# Editing an antibody against a YdeI/OmpD-associated protein

The surface this antibody Fv covers is a largely helical patch, bordered by strands and loops, on a YdeI/OmpD-associated family protein from Pseudomonadota. Nothing here rests on binding measurements; every structure and outcome is predicted.

Target: IIAFASAADWEAWLGAQPRTSSGVWLKFAKKSSGIASVSQPEAVEGALCHGWIDGQSNPVDKDFWLIRFTPRKARSRWS

Starting design: VH: EVQLVESGGGLVKPGGSLRLSCAASGYLDLRALIHWVRQAPGKGLEWIGYIHVKQEITHYNEKFKTRFTISVDKAKNSAYLQMNSLRAEDTAVYYCTRYRPTQPSFIYWGQGTLVTVSS VL: DIQMTQSPSSLSASVGDRVTITCRASEDIDGYLAWYQQKPGKVPKLLIYDADKLKTGVPSRFSGTGSGTDYTLTISSLQPEDVATYFCQQLFSRSLTFGQGTKLEIK

Predicted structure:
Amino acid sequence: IIAFASAADWEAWLGAQPRTSSGVWLKFAKKSSGIASVSQPEAVEGALCHGWIDGQSNPVDKDFWLIRFTPRKARSRWS
Amino acid sequence: EVQLVESGGGLVKPGGSLRLSCAASGYLDLRALIHWVRQAPGKGLEWIGYIHVKQEITHYNEKFKTRFTISVDKAKNSAYLQMNSLRAEDTAVYYCTRYRPTQPSFIYWGQGTLVTVSS
Amino acid sequence: DIQMTQSPSSLSASVGDRVTITCRASEDIDGYLAWYQQKPGKVPKLLIYDADKLKTGVPSRFSGTGSGTDYTLTISSLQPEDVATYFCQQLFSRSLTFGQGTKLEIK
């Protein structure tokens, strides 16, 4: 599980990942918490730009929730 | 500012196929998600799915996943909705639109293209 | 999928009235909600994003509130040009969904 305060930090982390990565759970702070966090829309767009896709989401508590991000599987789109 | 224009609608018989086009007036932003949304006459809005222009990754409303395919041709600045096994309930105006993650919403709507599925 | 339920399905009100339309999500969407206006014979237009942020150029009589699962669109003083169907939309989950719409008429 990891967390980022900004979209820029999330995308920097994505750019450093090997293509063989098994993925990550990204933790988001809810808007109501007041905690700085990359937003879900920004995280999904950033992931897609790096060839990662979002998957299952899970609640954690009143302040946090998670989304699974994984590298896109090697179908016809690895090129 | 890039405009999206839908085309390719028309009359088709049940069981038929139709490909809709979504043409951009300029360069498609590689970060962009192109969404397809439909509206049956007198009814509400229904999200179909999206494609990411650069990576060509798609995601679909499960209702349409087996019959509808979204694609993009970057050289033609266009996205497509291929619709197969059409049914009367697929009669609707079909829109393509852009999504902005910093202001999450569909900001721009074209006039759409009408698909009529009838015997 | 997150289901979006609007109330009421239709209503009639007089010019100058305060109008409220509600939208309930089947699970917490954390304010990732947009409101659209569709006038008769026209295409949808964005009014509000992020539950309470007014799109530039939208009249200030429109406002949005809410959090969690419950959201409200308010028109503070109804005008004749506000005759439309109004839709909410959640943008929290991977699969986007719209409310069924609320048809607003002027008496």

Numbering runs sequentially along each chain. Each variant is compared with the parent, the best design so far.

## Variant 1

Problem: What's the likely effect of light-chain D30S and Y32Q?

Solution: Likely a large loss in binding. In the parent, light-chain D30 lies against target K30 and K31 and hydrogen-bonds to the K31 backbone, while light-chain Y32 rests on target K31 and P41. The variant cannot be placed reliably, but losing an acid beside lysines and a ring beside proline could both hurt.

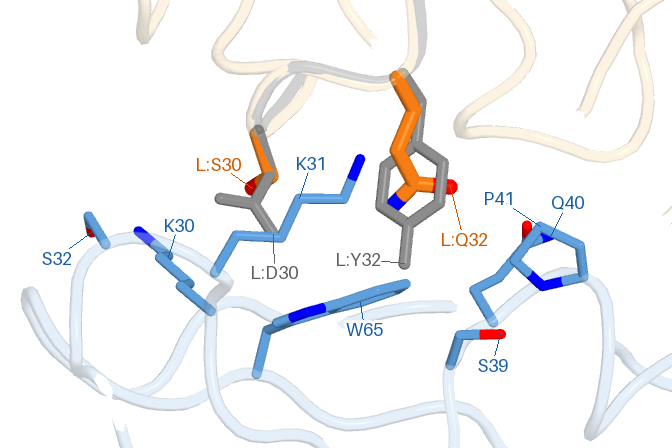
Light-chain D30S and Y32Q overlaid on the parent's pose near target K30, K31 and P41, with old side chains gray, new ones orange and target residues blue. Only one of the repeated predictions is pictured each time, with dashes for its possible hydrogen bonds; the text follows the consensus of the predictions, so the two can differ.

## Variant 2

Problem: Imagine the parent with heavy-chain Q55E and light-chain Y32L. How would its affinity compare?

Solution: Predicted affinity is much lower, with no dependable pose. Heavy-chain Q55 hydrogen-bonds to the backbone of target C49 and touches G51. Glutamate lacks the amide's hydrogen-bond donor, and leucine may cover target K31 and P41 less well than tyrosine.

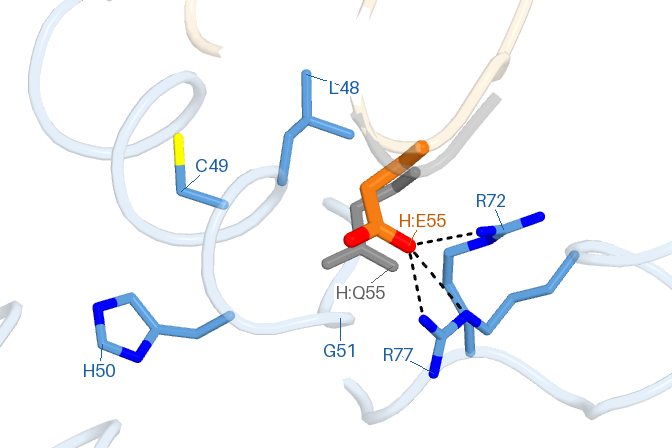
Heavy-chain Q55E near target C49 and G51.

## Variant 3

Problem: Is heavy-chain R31Q with light-chain Y32F an upgrade?

Solution: No, a predicted downgrade. Heavy-chain R31 forms salt bridges with target E11 and E45, which neutral glutamine cannot do. Phenylalanine keeps the light-chain ring and drops only its hydroxyl, so the lost charge is a natural suspect, though the new contacts are uncertain.

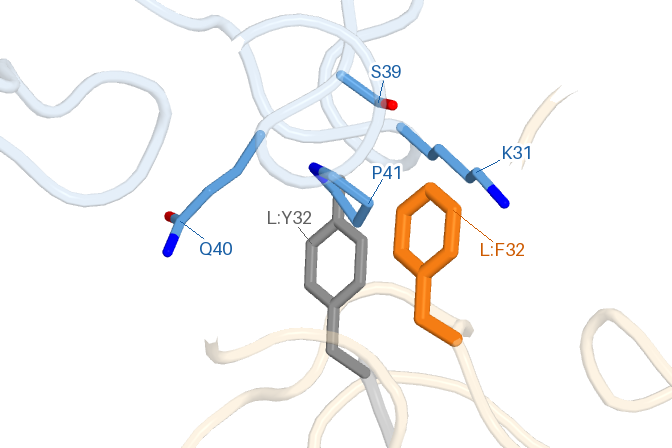
Light-chain Y32F near target K31 and P41.

## Variant 4

Problem: Would light-chain D30S and L91V be a step backward?

Solution: Yes, predicted binding worsens, and the binder's position is unclear. Light-chain L91 only grazes target Q40, whereas light-chain D30 sits against target K30 and K31. Removing that acid may matter more, but the smaller valine could also disturb its own loop.

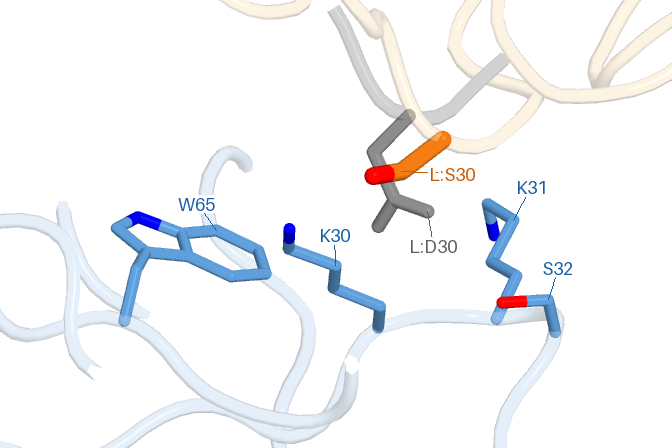
Light-chain D30S near target K30 and K31.

## Variant 5

Problem: What's the likely effect of heavy-chain R31K and Y50L with light-chain F92Y?

Solution: Likely a large loss in binding. Lysine keeps the charge of heavy-chain R31 but may not span target E11 and E45 as arginine does. Heavy-chain Y50 only brushes target L48, and light-chain F92 rests on target W65 while its backbone bonds to Q40. Without a trustworthy pose, the cause stays open.

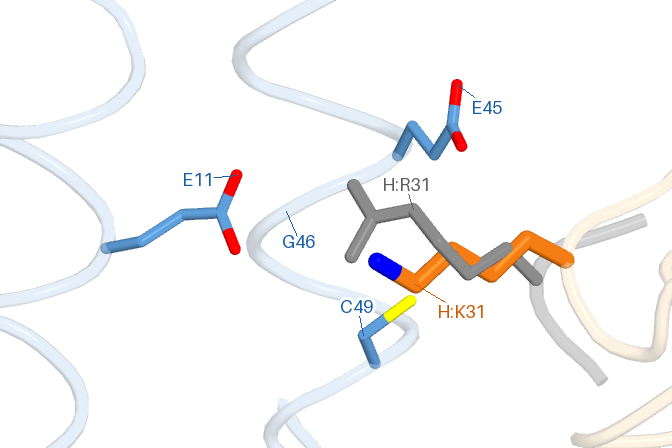
Heavy-chain R31K near target E11 and E45.

## Variant 6

Problem: Suppose the parent gains heavy-chain R31Q and H52R. How would its affinity compare?

Solution: Expected affinity is far lower, and no convincing complex emerges. The edits remove the charge facing target E11 and E45 and put one where heavy-chain H52 meets target L48 and C49. That nonpolar spot probably suits arginine poorly.

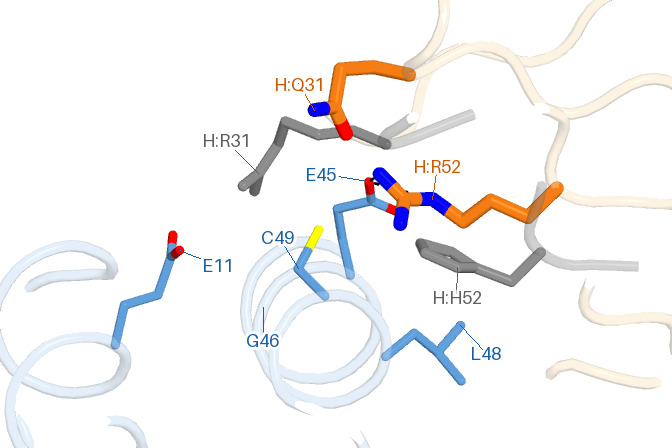
Heavy-chain R31Q and H52R near target E11, E45, L48 and C49.

## Variant 7

Problem: Is heavy-chain H52F with V53P an upgrade?

Solution: Yes, a predicted upgrade, and this becomes the parent. Phenylalanine meets target L48 and C49 as histidine did, with a greasier ring that plausibly fits them better. Position 53 makes no lasting contact before or after, but proline may stiffen the loop, so neither edit earns sole credit.

Other contacts shift too. Heavy-chain I57 trades target I53 for G51, the heavy-chain T58 backbone bonds to target R72, and heavy-chain R100 reaches target E45. Heavy-chain Y99 and P104 leave target P41.

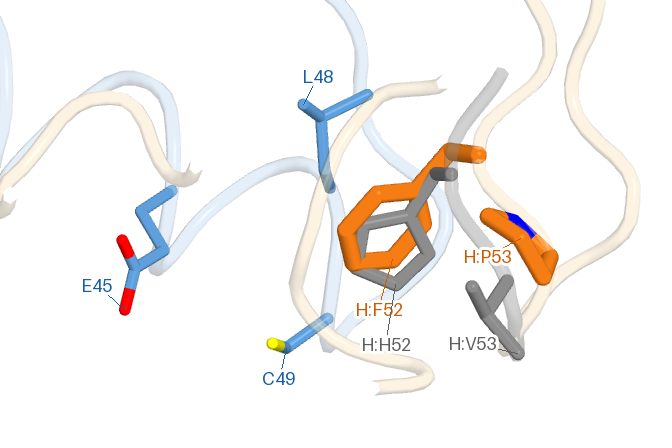
Heavy-chain H52F and V53P near target L48 and C49.

## Variant 8

Problem: Would heavy-chain T58H and light-chain F92M be a step backward?

Solution: No, more like standing still in predicted binding, so the parent stays. Both positions hydrogen-bond through their backbones, heavy-chain 58 to target R72 and light-chain 92 to target Q40, which may explain the tolerance. Methionine still touches target W65 but gives up packing against Q40 and S57. Light-chain R94 regains a salt bridge with target D54 seen in the starting design.

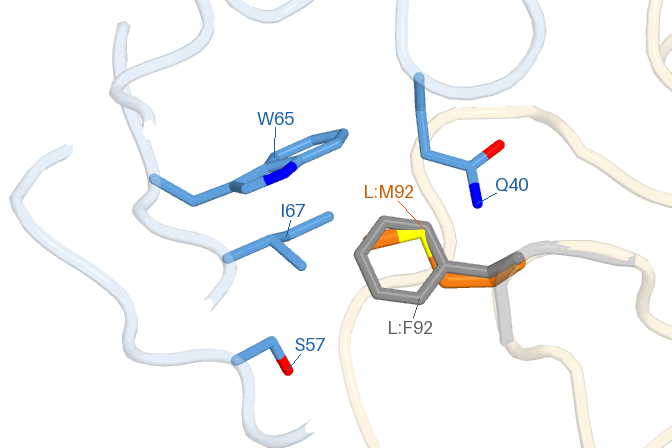
Light-chain F92M near target Q40, S57 and W65.

## Variant 9

Problem: What's the likely effect of heavy-chain L28T, L30I and E56G?

Solution: Likely a large loss in binding, with no settled pose. None of these residues holds a steady target contact in this parent, although heavy-chain E56 paired with target R77 at the start. Contacts do not explain the result; altered loop shape is one possibility.

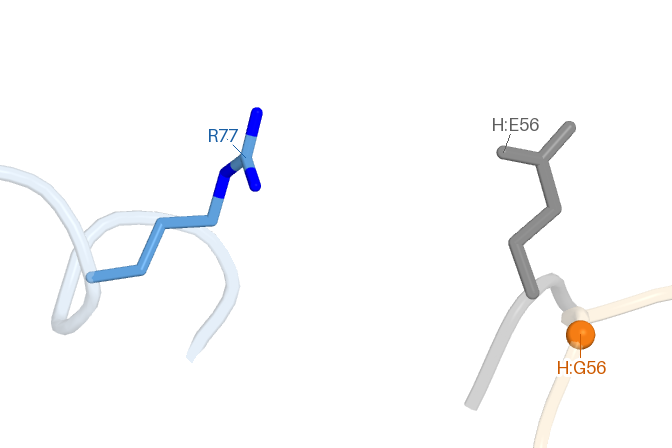
Heavy-chain E56G near target R77.

## Variant 10

Problem: Picture the parent with heavy-chain T102H and light-chain D28Q. How would its affinity compare?

Solution: Predicted affinity is much lower. In the parent, heavy-chain T102 nestles against target P41, E42 and E45, bonding to E45 through both backbone and side chain. Histidine may be too bulky there, and glutamine cannot keep the salt bridge from light-chain D28 to target K30. The new arrangement is unresolved.

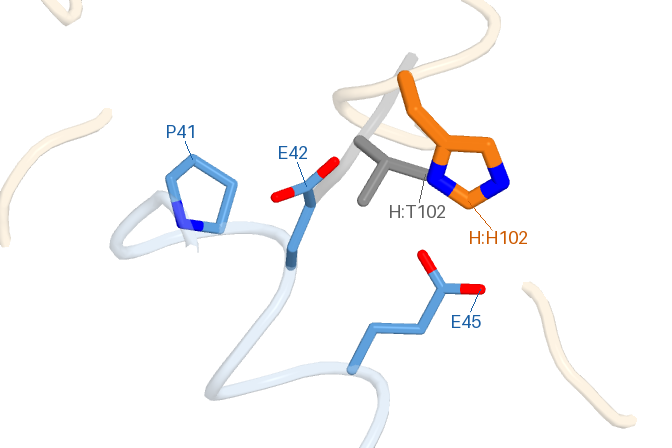
Heavy-chain T102H near target P41, E42 and E45.

## Variant 11

Problem: Is heavy-chain Y50E with light-chain Y32L an upgrade?

Solution: No, a steep predicted downgrade, without a reliable pose. Heavy-chain Y50 skims target L48 and I53, where an acid would probably be unwelcome. Light-chain Y32L again removes the ring, which in this parent covers target K31, Q40 and P41.

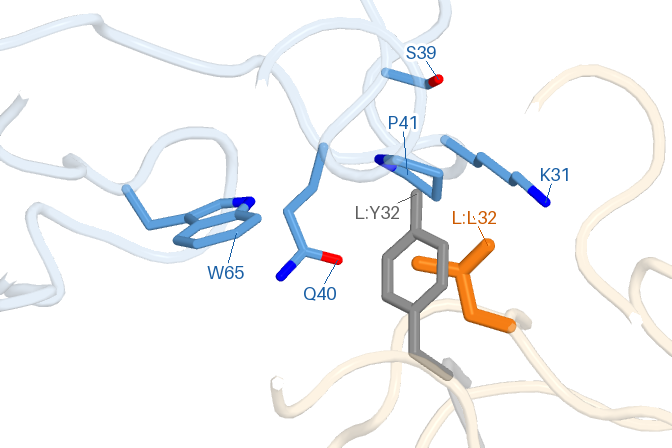
Light-chain Y32L near target K31, Q40 and P41.

## Variant 12

Problem: Would heavy-chain E56G, P101L and F106K be a step backward?

Solution: No, a large predicted step forward, and all three edits pass into the new parent. Heavy-chain P101 lay against target P41 and E45. Leucine keeps P41, reaches V44 and makes a backbone hydrogen bond to E45, plausibly because it has the backbone NH that proline lacks. Heavy-chain I57 also recovers target I53, and light-chain R94 its salt bridge with target D54.

Heavy-chain positions 56 and 106 have no steady contact either way. P101L offers the clearest explanation, but it is not tested alone. E56G also appears in variant 9, so it is evidently not ruinous in every setting.

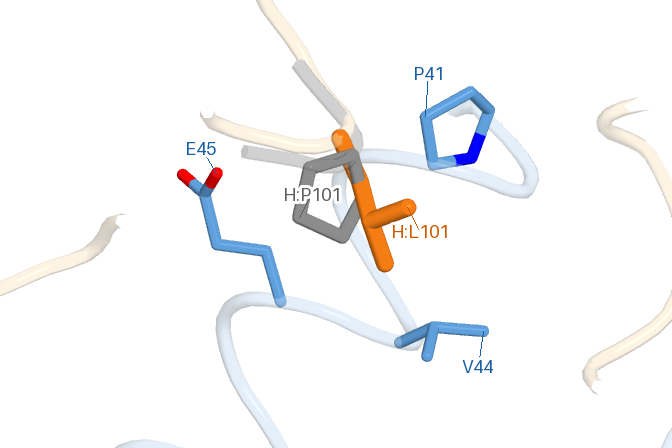
Heavy-chain P101L near target P41, V44 and E45.

## Variant 13

Problem: What's the likely effect of heavy-chain R31S and R100V with light-chain D30L?

Solution: Likely a large loss in binding. Both heavy-chain arginines form salt bridges with target E45, and R31 also pairs with target E11. Light-chain D30 faces target K30 and K31. The variant has no credible pose, perhaps because it strips complementary charge from both chains.

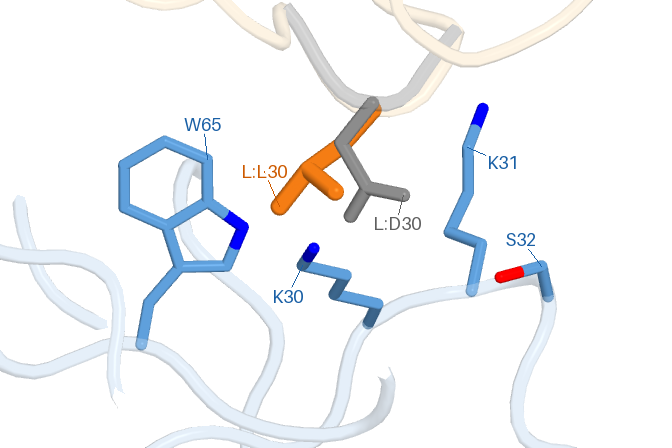
Light-chain D30L overlaid on the parent's pose near target K30 and K31.

## Variant 14

Problem: Imagine the parent with heavy-chain F52Y and Q55L and light-chain G31Y. How would its affinity compare?

Solution: Modelled affinity is far lower. Heavy-chain Y52 keeps the contacts with target L48 and C49, but heavy-chain L55 loses the hydrogen bond to the C49 backbone and only skims the surface. Light-chain Y31 leans on target K31 in place of glycine's backbone bond to it.

Light-chain D50 gains a salt bridge with target K31, while heavy-chain R31 and I57 lose packing against target E45 and I53, respectively. The missing hydrogen bonds may outweigh that gain.

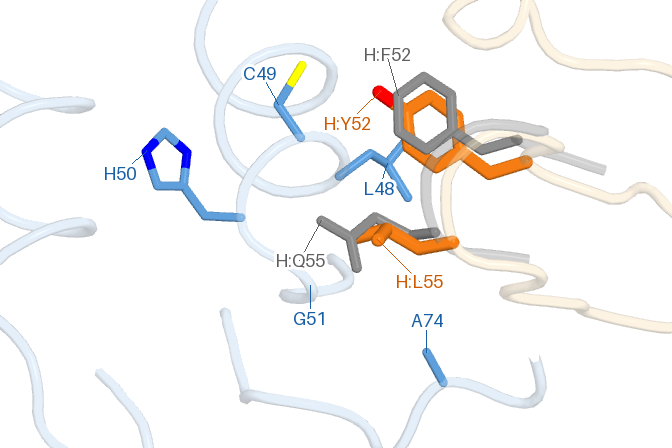
Heavy-chain F52Y and Q55L near target L48, C49 and G51.

## Variant 15

Problem: Is heavy-chain R100K and T102V with light-chain F92Y an upgrade?

Solution: No, a large predicted downgrade. Heavy-chain K100 still touches target E45 but loses the salt bridge. Heavy-chain V102 keeps threonine's packing without its hydrogen bonds to E45, and heavy-chain R31 lets go of target E11. Light-chain Y92 adds a hydrogen bond to target S57, and some packing shifts elsewhere, but this apparently cannot offset a weaker hold on the glutamates.

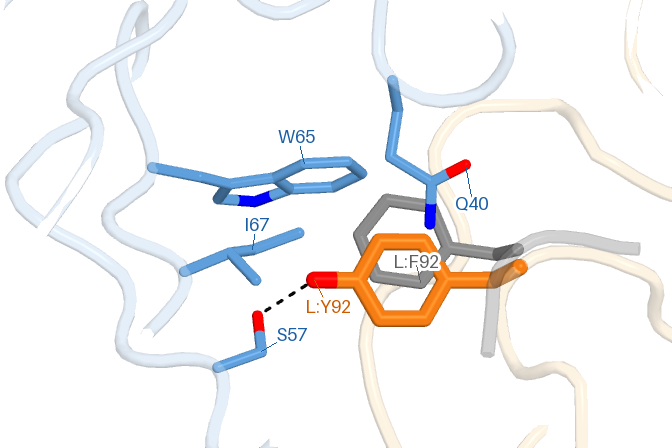
Light-chain F92Y near target Q40, S57 and W65.

## Variant 16

Problem: Would light-chain Y32T and F92L be a step backward?

Solution: Yes, predicted binding worsens. Light-chain L92 preserves phenylalanine's contacts with target Q40 and W65. The short light-chain T32, however, loses target P41 and scarcely reaches K31, making the missing ring the likelier cause. Heavy-chain I57 also slips off target R72.

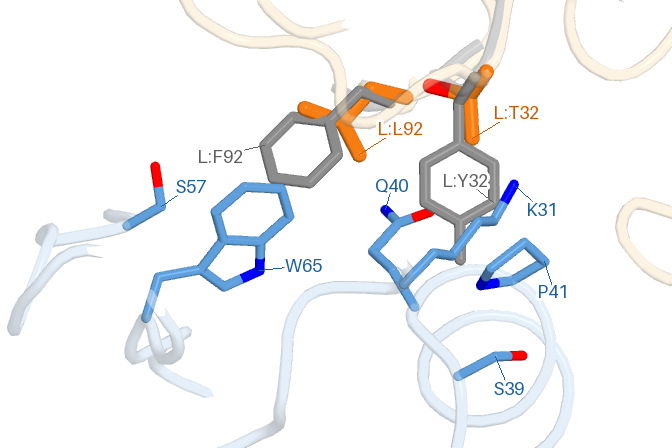
Light-chain Y32T and F92L near target K31, Q40, P41 and W65.

## Variant 17

Problem: What's the likely effect of heavy-chain T58V with light-chain D30L and D50L?

Solution: Likely a large loss in binding. Light-chain L30 abandons target K30 and K31 for W65, light-chain L50 loses aspartate's faint contact with target K31, and light-chain D28 loses its salt bridge with target K30. Heavy-chain V58 merely grazes target R72, amid other packing shifts. Nonpolar side chains seem poor substitutes for acids beside these lysines.

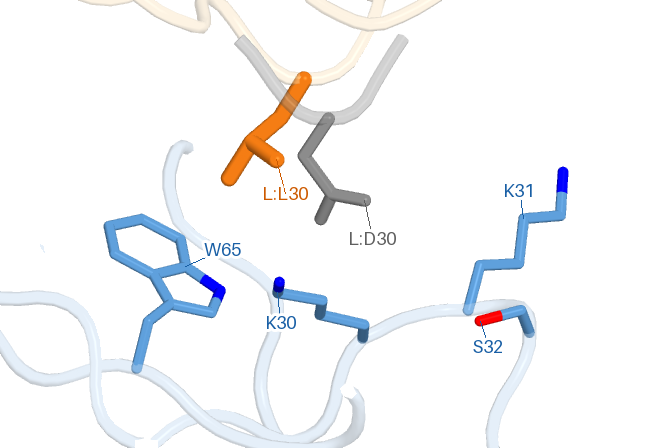
Light-chain D30L near target K30, K31 and W65.

## What this target wants

The best design is variant 12, carrying heavy-chain H52F, V53P, E56G, P101L and F106K with an unchanged light chain. It is predicted to bind far better than the start, and its modelled interface is moderately confident.

Final design: VH: EVQLVESGGGLVKPGGSLRLSCAASGYLDLRALIHWVRQAPGKGLEWIGYIFPKQGITHYNEKFKTRFTISVDKAKNSAYLQMNSLRAEDTAVYYCTRYRLTQPSKIYWGQGTLVTVSS VL: DIQMTQSPSSLSASVGDRVTITCRASEDIDGYLAWYQQKPGKVPKLLIYDADKLKTGVPSRFSGTGSGTDYTLTISSLQPEDVATYFCQQLFSRSLTFGQGTKLEIK

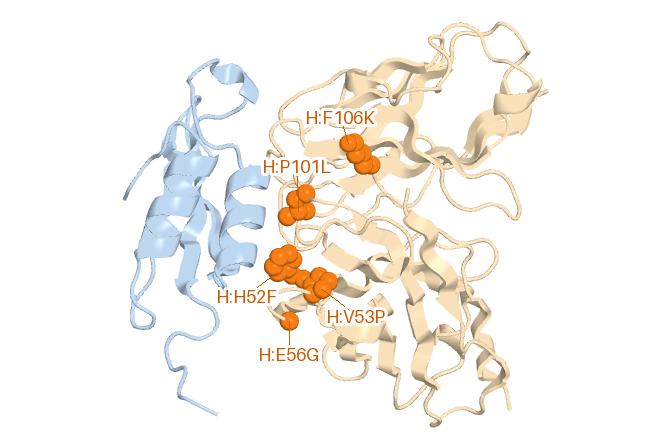
The final complex, with the target pale blue, the binder pale orange and side chains that differ from the start as orange spheres.

Every variant combines edits, so preferences at single positions are inferences. The predictions favor matching the target's charges. Heavy-chain R31 and R100 answer the acidic E11 and E45 region, helped by the small hydroxyl side chain of heavy-chain T102. Light-chain D28 and D30 answer target K30 and K31, and light-chain R94 pairs with target D54.

They also favor nonpolar cover: heavy-chain L33, F52 and I57 around target L48, heavy-chain L101 on target P41 and V44, and the light-chain Y32 ring across target K31 and P41. Light-chain 92, beside target W65, appears to accept more than one hydrophobic side chain. The amide of heavy-chain Q55 and the backbone of light-chain G31 add hydrogen bonds to target C49 and K31, respectively.

The predictions argue against neutralizing the paired charges, placing charge beside target L48, shrinking light-chain Y32 or trading hydrogen bonds for packing alone. Even mild-looking swaps, such as arginine to lysine or threonine to valine, are best avoided around target E45.